Nanobody substitutions against a DUF6876 domain-containing protein

The target, a DUF6876 domain-containing protein from Rhodospirillales: MPDTQRASADELRATIEQALAQHSGSLERFRHWAKRIIYTPGVADMAEICCAYWLIDLVASHQVNPSVRAEEFQVWTLTVAADRTALAVGDDGNGHGVARQVIEFTDFPLNEIKLYLDQGTLMLPGEY

The starting nanobody (VHH): EVQLVESGGGLVQAGGSLRLSCVASGIILRDTIIAWYRQPPGNERDWVATIAGDRIKYADSVKGRFTVSRDNAKNTLYLQMNSLEPEDTATYYCWDQLNGIWGQGTLVTVSS

The site consists of the target's strand residues Thr77, Thr79, Val80, Ala81, Thr85, Ala86, Leu87, Val89, Arg100, Val102 and Glu112, with loop residues Asp83, Gly95, Gly97, Glu104 and Asn111. The nanobody meets it with all three CDR loops. Numbering is sequential along each chain and follows no antibody scheme.

Every structure and binding effect described here is computed, not measured. Each design makes one substitution in the template, meaning the best nanobody so far, and is compared with it.

1. Ala52→Tyr. In the starting nanobody, this CDR2 alanine only grazes the target's Thr85 and Val102. The design ranks worse and cannot be placed on the target with confidence. The space beside the alanine is probably too small for an aromatic ring.

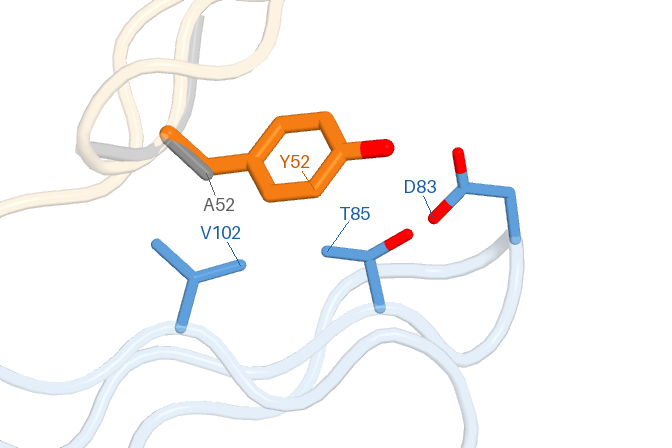
Ala52→Tyr laid onto the template's pose, with the old side chain in gray, the new one in orange, and target Asp83, Thr85 and Val102 in blue. Dashes in these pictures mark polar contacts in a single prediction; the discussion ignores those that don't recur across predictions.

2. Asp31→His. The CDR1 aspartate rests against the target's Val89 and forms a salt bridge with its Arg100. Histidine is predicted to diminish binding, and the pose becomes uncertain. It has no negative charge to pair with the arginine, which likely accounts for the loss.

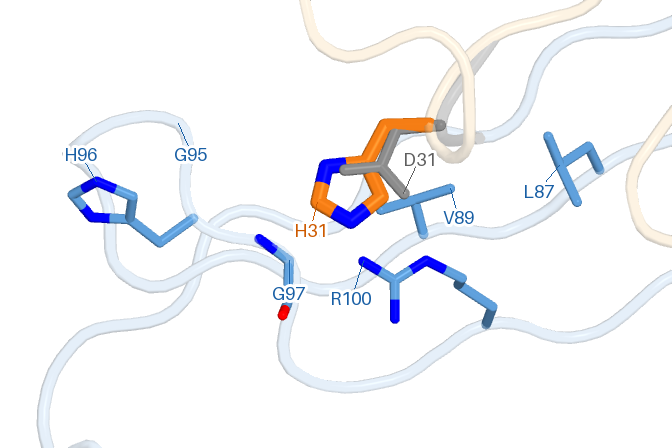
Asp31→His laid onto the template's pose, near target Leu87, Val89 and Arg100.

3. Arg55→Met. This CDR2 arginine lies against the target's Glu104 and makes a salt bridge to it. The design is expected to be a stronger binder and becomes the template. Methionine keeps contact with Glu104 and also settles against the target's Thr85 and Val102. An exposed salt bridge often contributes little because water competes for both charges, so covering nonpolar surface with a flexible side chain may be the better trade.

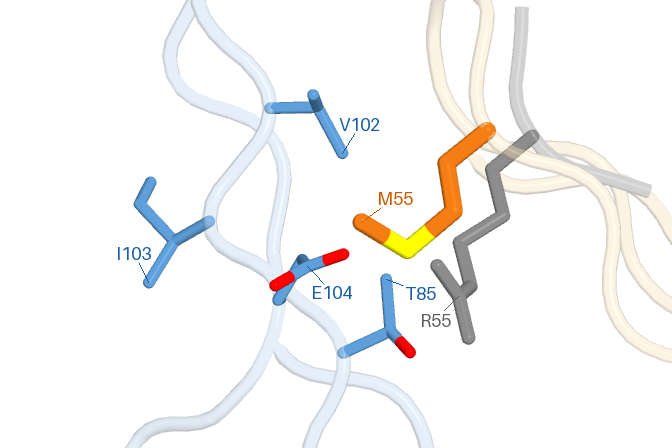
Arg55→Met with target Thr85, Val102 and Glu104.

4. Arg30→Ser. In CDR1, Arg30 leans on the target's Arg100, bringing two positive charges close together. Serine is computed to be highly unfavorable, and no reliable pose emerges. Arginines can stack through their flat guanidinium groups despite their charge, and serine is probably too short to replace that contact.

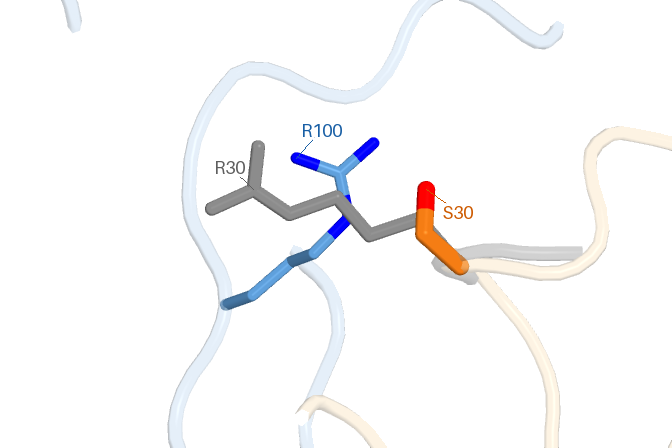
Arg30→Ser beside target Arg100.

5. Lys57→His. The CDR2 lysine forms a salt bridge with the target's Asp83 and a hydrogen bond with its Thr85. The design ranks far worse, with no dependable binding geometry. Histidine is shorter and mostly uncharged at neutral pH, so it presumably cannot maintain the pairing with Asp83.

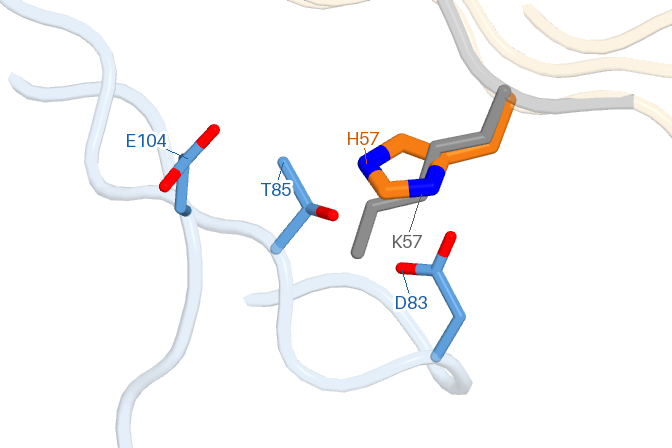
Lys57→His laid onto the template's pose, with target Asp83, Thr85 and Glu104.

6. Ile33→Arg. This CDR1 isoleucine nestles among the target's Thr79, Val80, Ala81, Ala86 and Leu87. The substitution is predicted to be strongly deleterious, leaving the nanobody's position unresolved. The patch is largely nonpolar, and a long, charged side chain would likely be both crowded and deprived of water there.

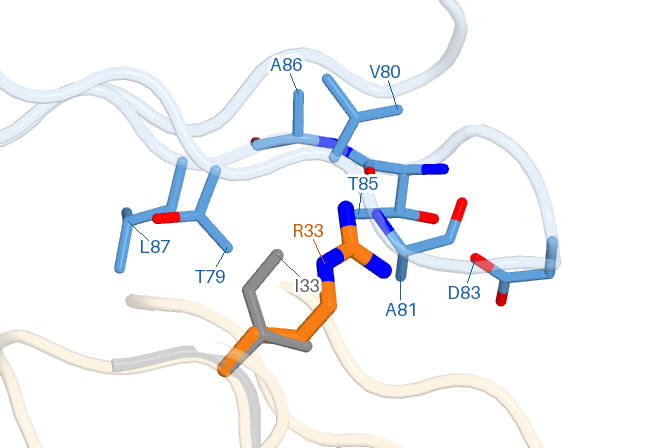
Ile33→Arg laid onto the template's pose, among target Thr79, Val80, Ala81, Ala86 and Leu87.

7. Leu98→Tyr. The CDR3 leucine sits against the target's Glu112. Tyrosine is predicted to be neutral, so the template keeps leucine. The ring contacts the target's Thr79 and Glu112, and the new side chain hydrogen-bonds to Glu112. Nearby, the nanobody's Gln97 gains a hydrogen bond to the backbone of target Ala82 but loses its packing against Thr79. The gains and losses appear to cancel.

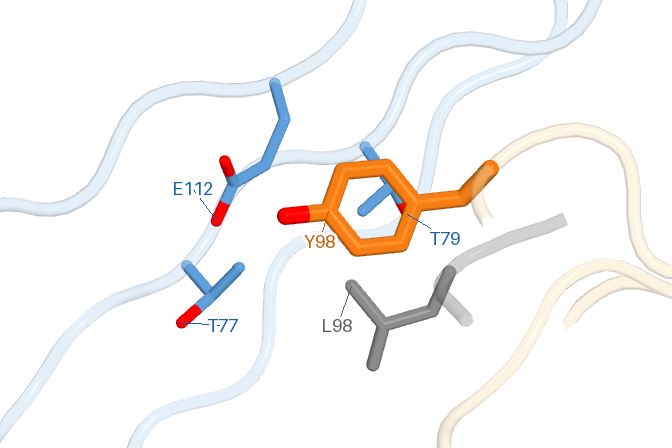
Leu98→Tyr with target Thr77, Thr79 and Glu112.

8. Leu98→Phe. The same leucine, in contact with the target's Glu112, is exchanged for a ring without a hydroxyl. The design is expected to be a weaker binder, and its pose is doubtful. Comparison with tyrosine suggests that a ring carries a cost here, which phenylalanine has no hydrogen bond to offset.

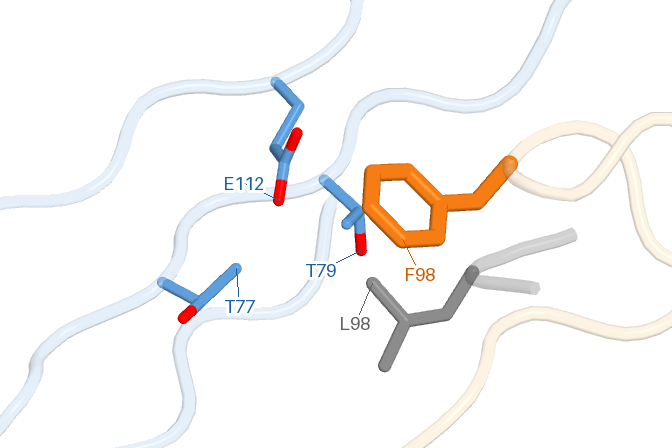
Leu98→Phe with target Thr77, Thr79 and Glu112.

9. Gly53→Thr. This CDR2 glycine makes only slight contact with the target's Leu87. The design ranks much worse, and no convincing complex is found. There may be no room for a side chain, or the loop may need a backbone conformation that only glycine adopts easily.

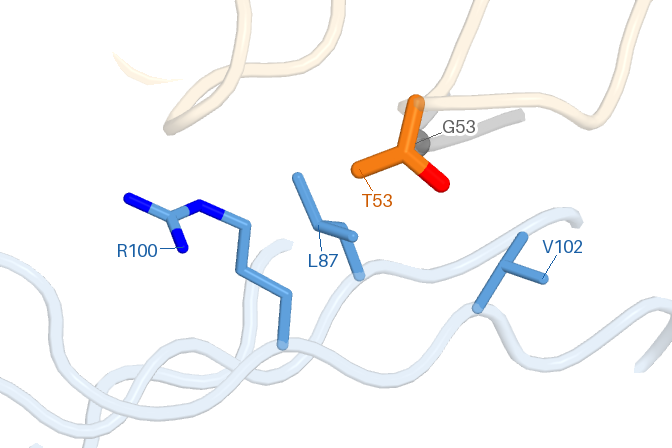
Gly53→Thr laid onto the template's pose, near target Leu87, Arg100 and Val102.

10. Arg30→Glu. The nanobody's arginine, which lies against the target's Arg100, gives way to the opposite charge. This is computed to be unfavorable, and the pose is unreliable. Although glutamate could in principle form a salt bridge, the result suggests that arginine's reach and flat contact surface matter more here than matching charges.

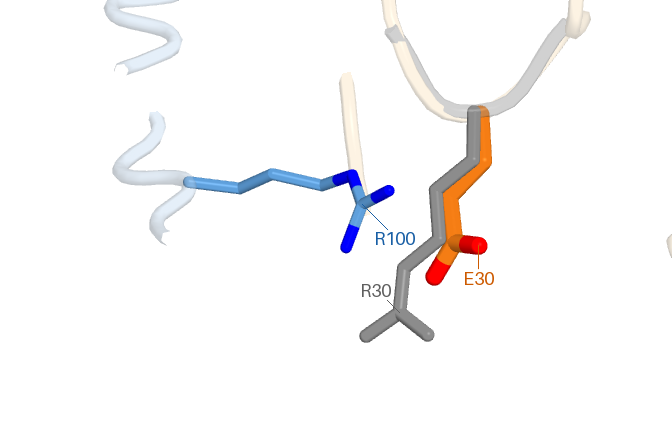
Arg30→Glu beside target Arg100.

11. Ala52→Val. The alanine is still only in marginal contact with the target's Thr85 and Val102. Valine is predicted to boost binding and joins Met55 in the template. It presses against the target's Thr85 and Leu87, while the nanobody's Ile33 loses its contact with Leu87. A small branched side chain seems to fill a gap that tyrosine would overfill.

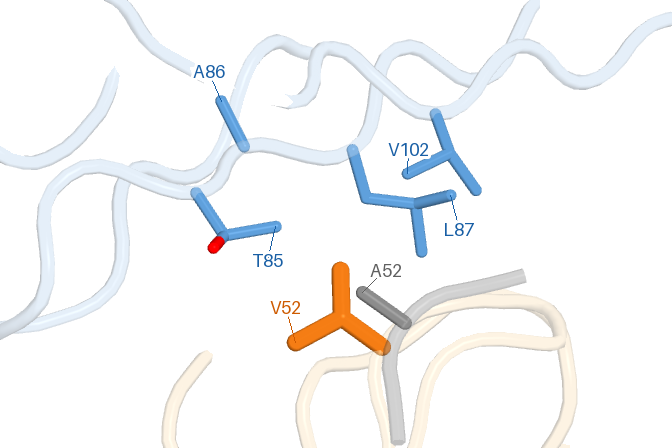
Ala52→Val with target Thr85, Ala86, Leu87 and Val102.

12. Leu98→His. In the new template, Leu98 still rests on the target's Glu112. The histidine design ranks worse. It hydrogen-bonds to Glu112 but no longer packs against it. Taken with tyrosine and phenylalanine, this suggests that a ring needs both close packing and a hydrogen bond just to equal leucine.

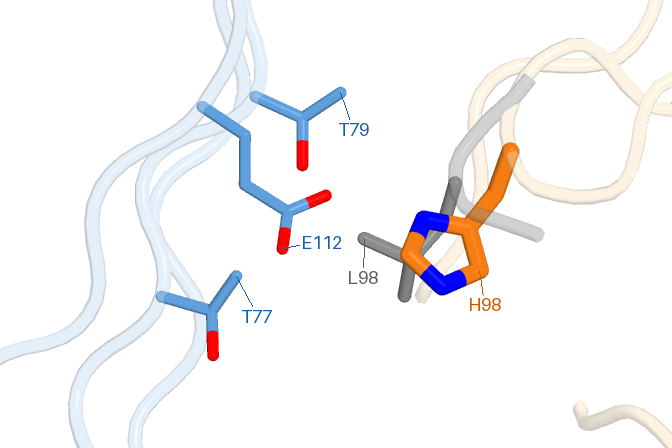
Leu98→His with target Thr77, Thr79 and Glu112.

13. Arg30→Asn. A neutral amide replaces the arginine that leans on the target's Arg100. Predicted binding is sharply diminished, and the nanobody has no well-defined placement. Serine, glutamate and asparagine are all shorter than arginine and lack its guanidinium group, which points to the arginine-to-arginine contact as worth more than any repulsion costs.

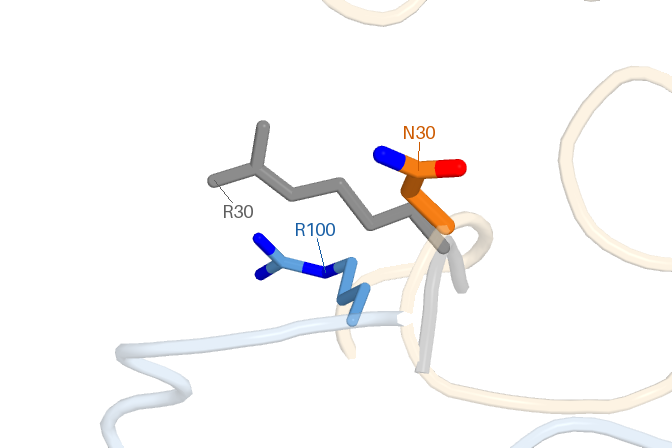
Arg30→Asn beside target Arg100.

14. Thr32→Ile. This CDR1 threonine just brushes the target's Leu87. The design ranks about the same and is not carried forward. Isoleucine makes equally little contact with Leu87, so its extra nonpolar surface apparently goes unused.

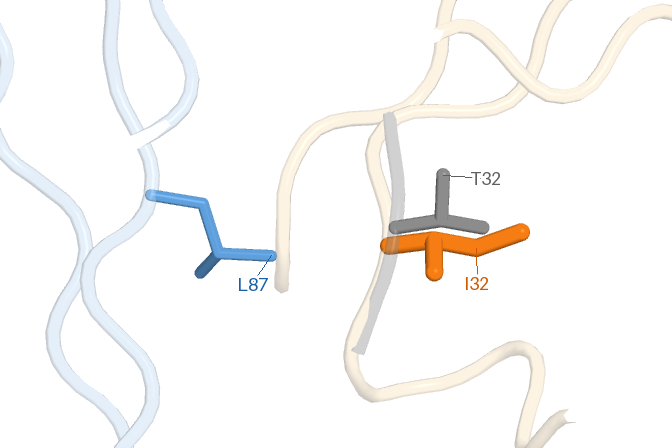
Thr32→Ile near target Leu87.

15. Lys57→Tyr. In the current template, the lysine's contact is its salt bridge with the target's Asp83. The design is expected to be a far weaker binder, and its pose cannot be trusted. Tyrosine, like histidine, can donate a hydrogen bond, so the missing feature is probably a full positive charge on a flexible chain.

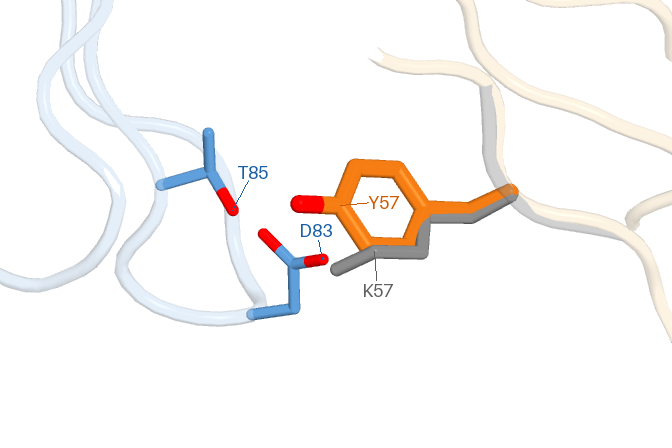
Lys57→Tyr laid onto the template's pose, with target Asp83 and Thr85.

16. Gly53→Ser. The glycine now lightly touches the target's Leu87 and Val102. Serine is predicted to be highly deleterious, and the binding geometry is left uncertain. That such a small side chain fares badly, as threonine does, supports a need for glycine itself, whether for clearance or for loop shape.

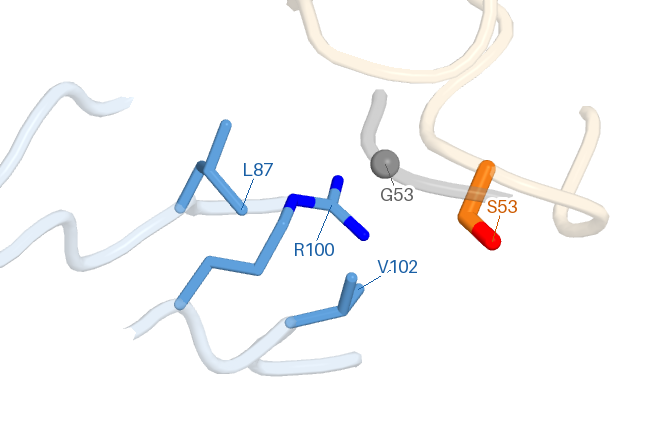
Gly53→Ser with target Leu87, Arg100 and Val102.

17. Gln97→Lys. The CDR3 glutamine lies against the target's Thr79 and hydrogen-bonds to the backbone of its Val80. Lysine is computed to be unfavorable. The nanobody adopts a different pose, in which the lysine forms a salt bridge with target Asp45 and contacts Leu124. The glutamine's amide probably helps fix the original orientation, and the new salt bridge belongs to a separate arrangement that does not make up for its loss.

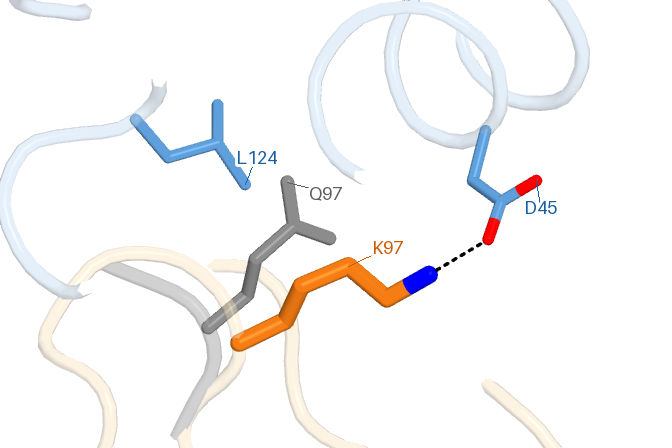
Gln97→Lys with the old binder laid onto the new pose, near target Asp45 and Leu124.

18. Asp31→Leu. The aspartate still contacts the target's Val89 and pairs with its Arg100. The design ranks far worse and yields no credible pose. Leucine has a similar branched shape and could suit Val89, so this result, like that for histidine, implicates the lost negative charge.

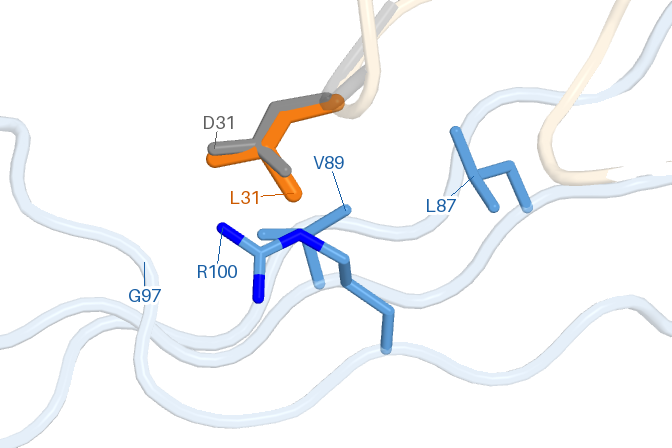
Asp31→Leu laid onto the template's pose, near target Leu87, Val89 and Arg100.

19. Thr32→His. The threonine remains at the fringe of the interface, scarcely reaching the target's Leu87. Histidine is predicted to be strongly beneficial and enters the template. It too hardly contacts Leu87. Elsewhere, the nanobody's Leu98 gains contact with target Thr77, and its Val52 loses contact with Thr85. These shifts do not explain so large a gain, though an indirect effect on the shape of CDR1 is possible.

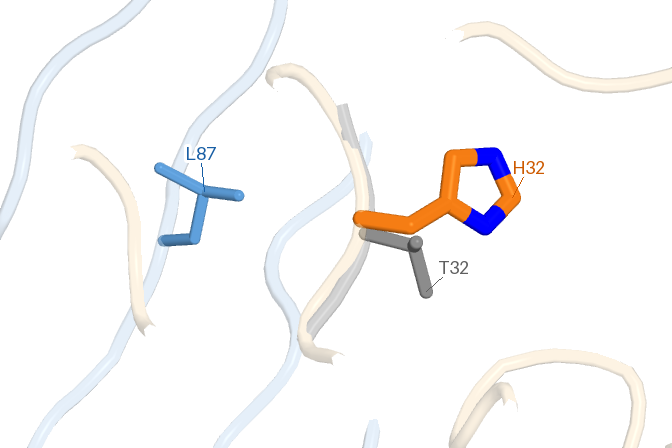
Thr32→His near target Leu87.

Design 19 is the best overall. It carries Thr32→His/Ala52→Val/Arg55→Met, ranks far better than the starting nanobody, and has a confidently predicted interface.

Its sequence: EVQLVESGGGLVQAGGSLRLSCVASGIILRDHIIAWYRQPPGNERDWVATIVGDMIKYADSVKGRFTVSRDNAKNTLYLQMNSLEPEDTATYYCWDQLNGIWGQGTLVTVSS

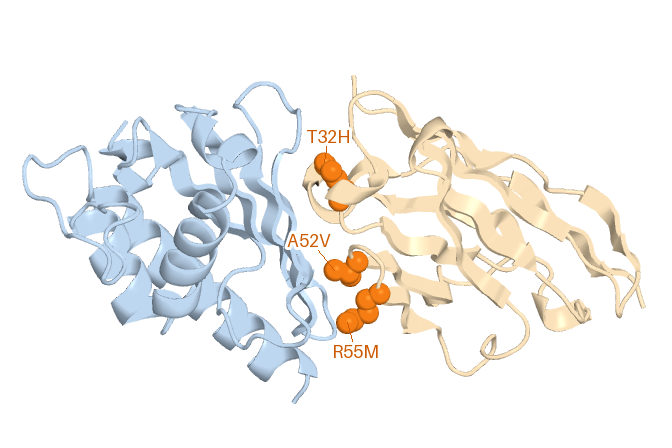
The whole final complex, with the target in pale blue, the nanobody in pale orange, and the side chains that differ from the start as orange spheres.

Against this target, the predictions favor well-fitted nonpolar side chains over the strands. The nanobody's Ile33 covers target Thr79, Ala81 and Leu87, its Val52 meets Leu87, and its Met55 spans Thr85, Val102 and Glu104. Its Leu98 lies against target Thr77 and Glu112, and tyrosine is the only tested replacement that equals it.

Around that patch, the predictions favor specific polar partners: nanobody Asp31 and Arg30 for target Arg100, Lys57 for target Asp83, and Gln97 for the backbone of target Val80. They also favor glycine at position 53 and histidine at position 32, the latter for reasons the contacts leave unclear.

The changes to avoid, according to the predictions, are a large ring at 52, a side chain at 53, arginine at 33, lysine at 97, phenylalanine or histidine at 98, and loss of the charge at 31 or 57. Charge alone is an unreliable guide, since the designs rank better without the salt bridge at 55 and worse whenever the like-charged Arg30 is replaced.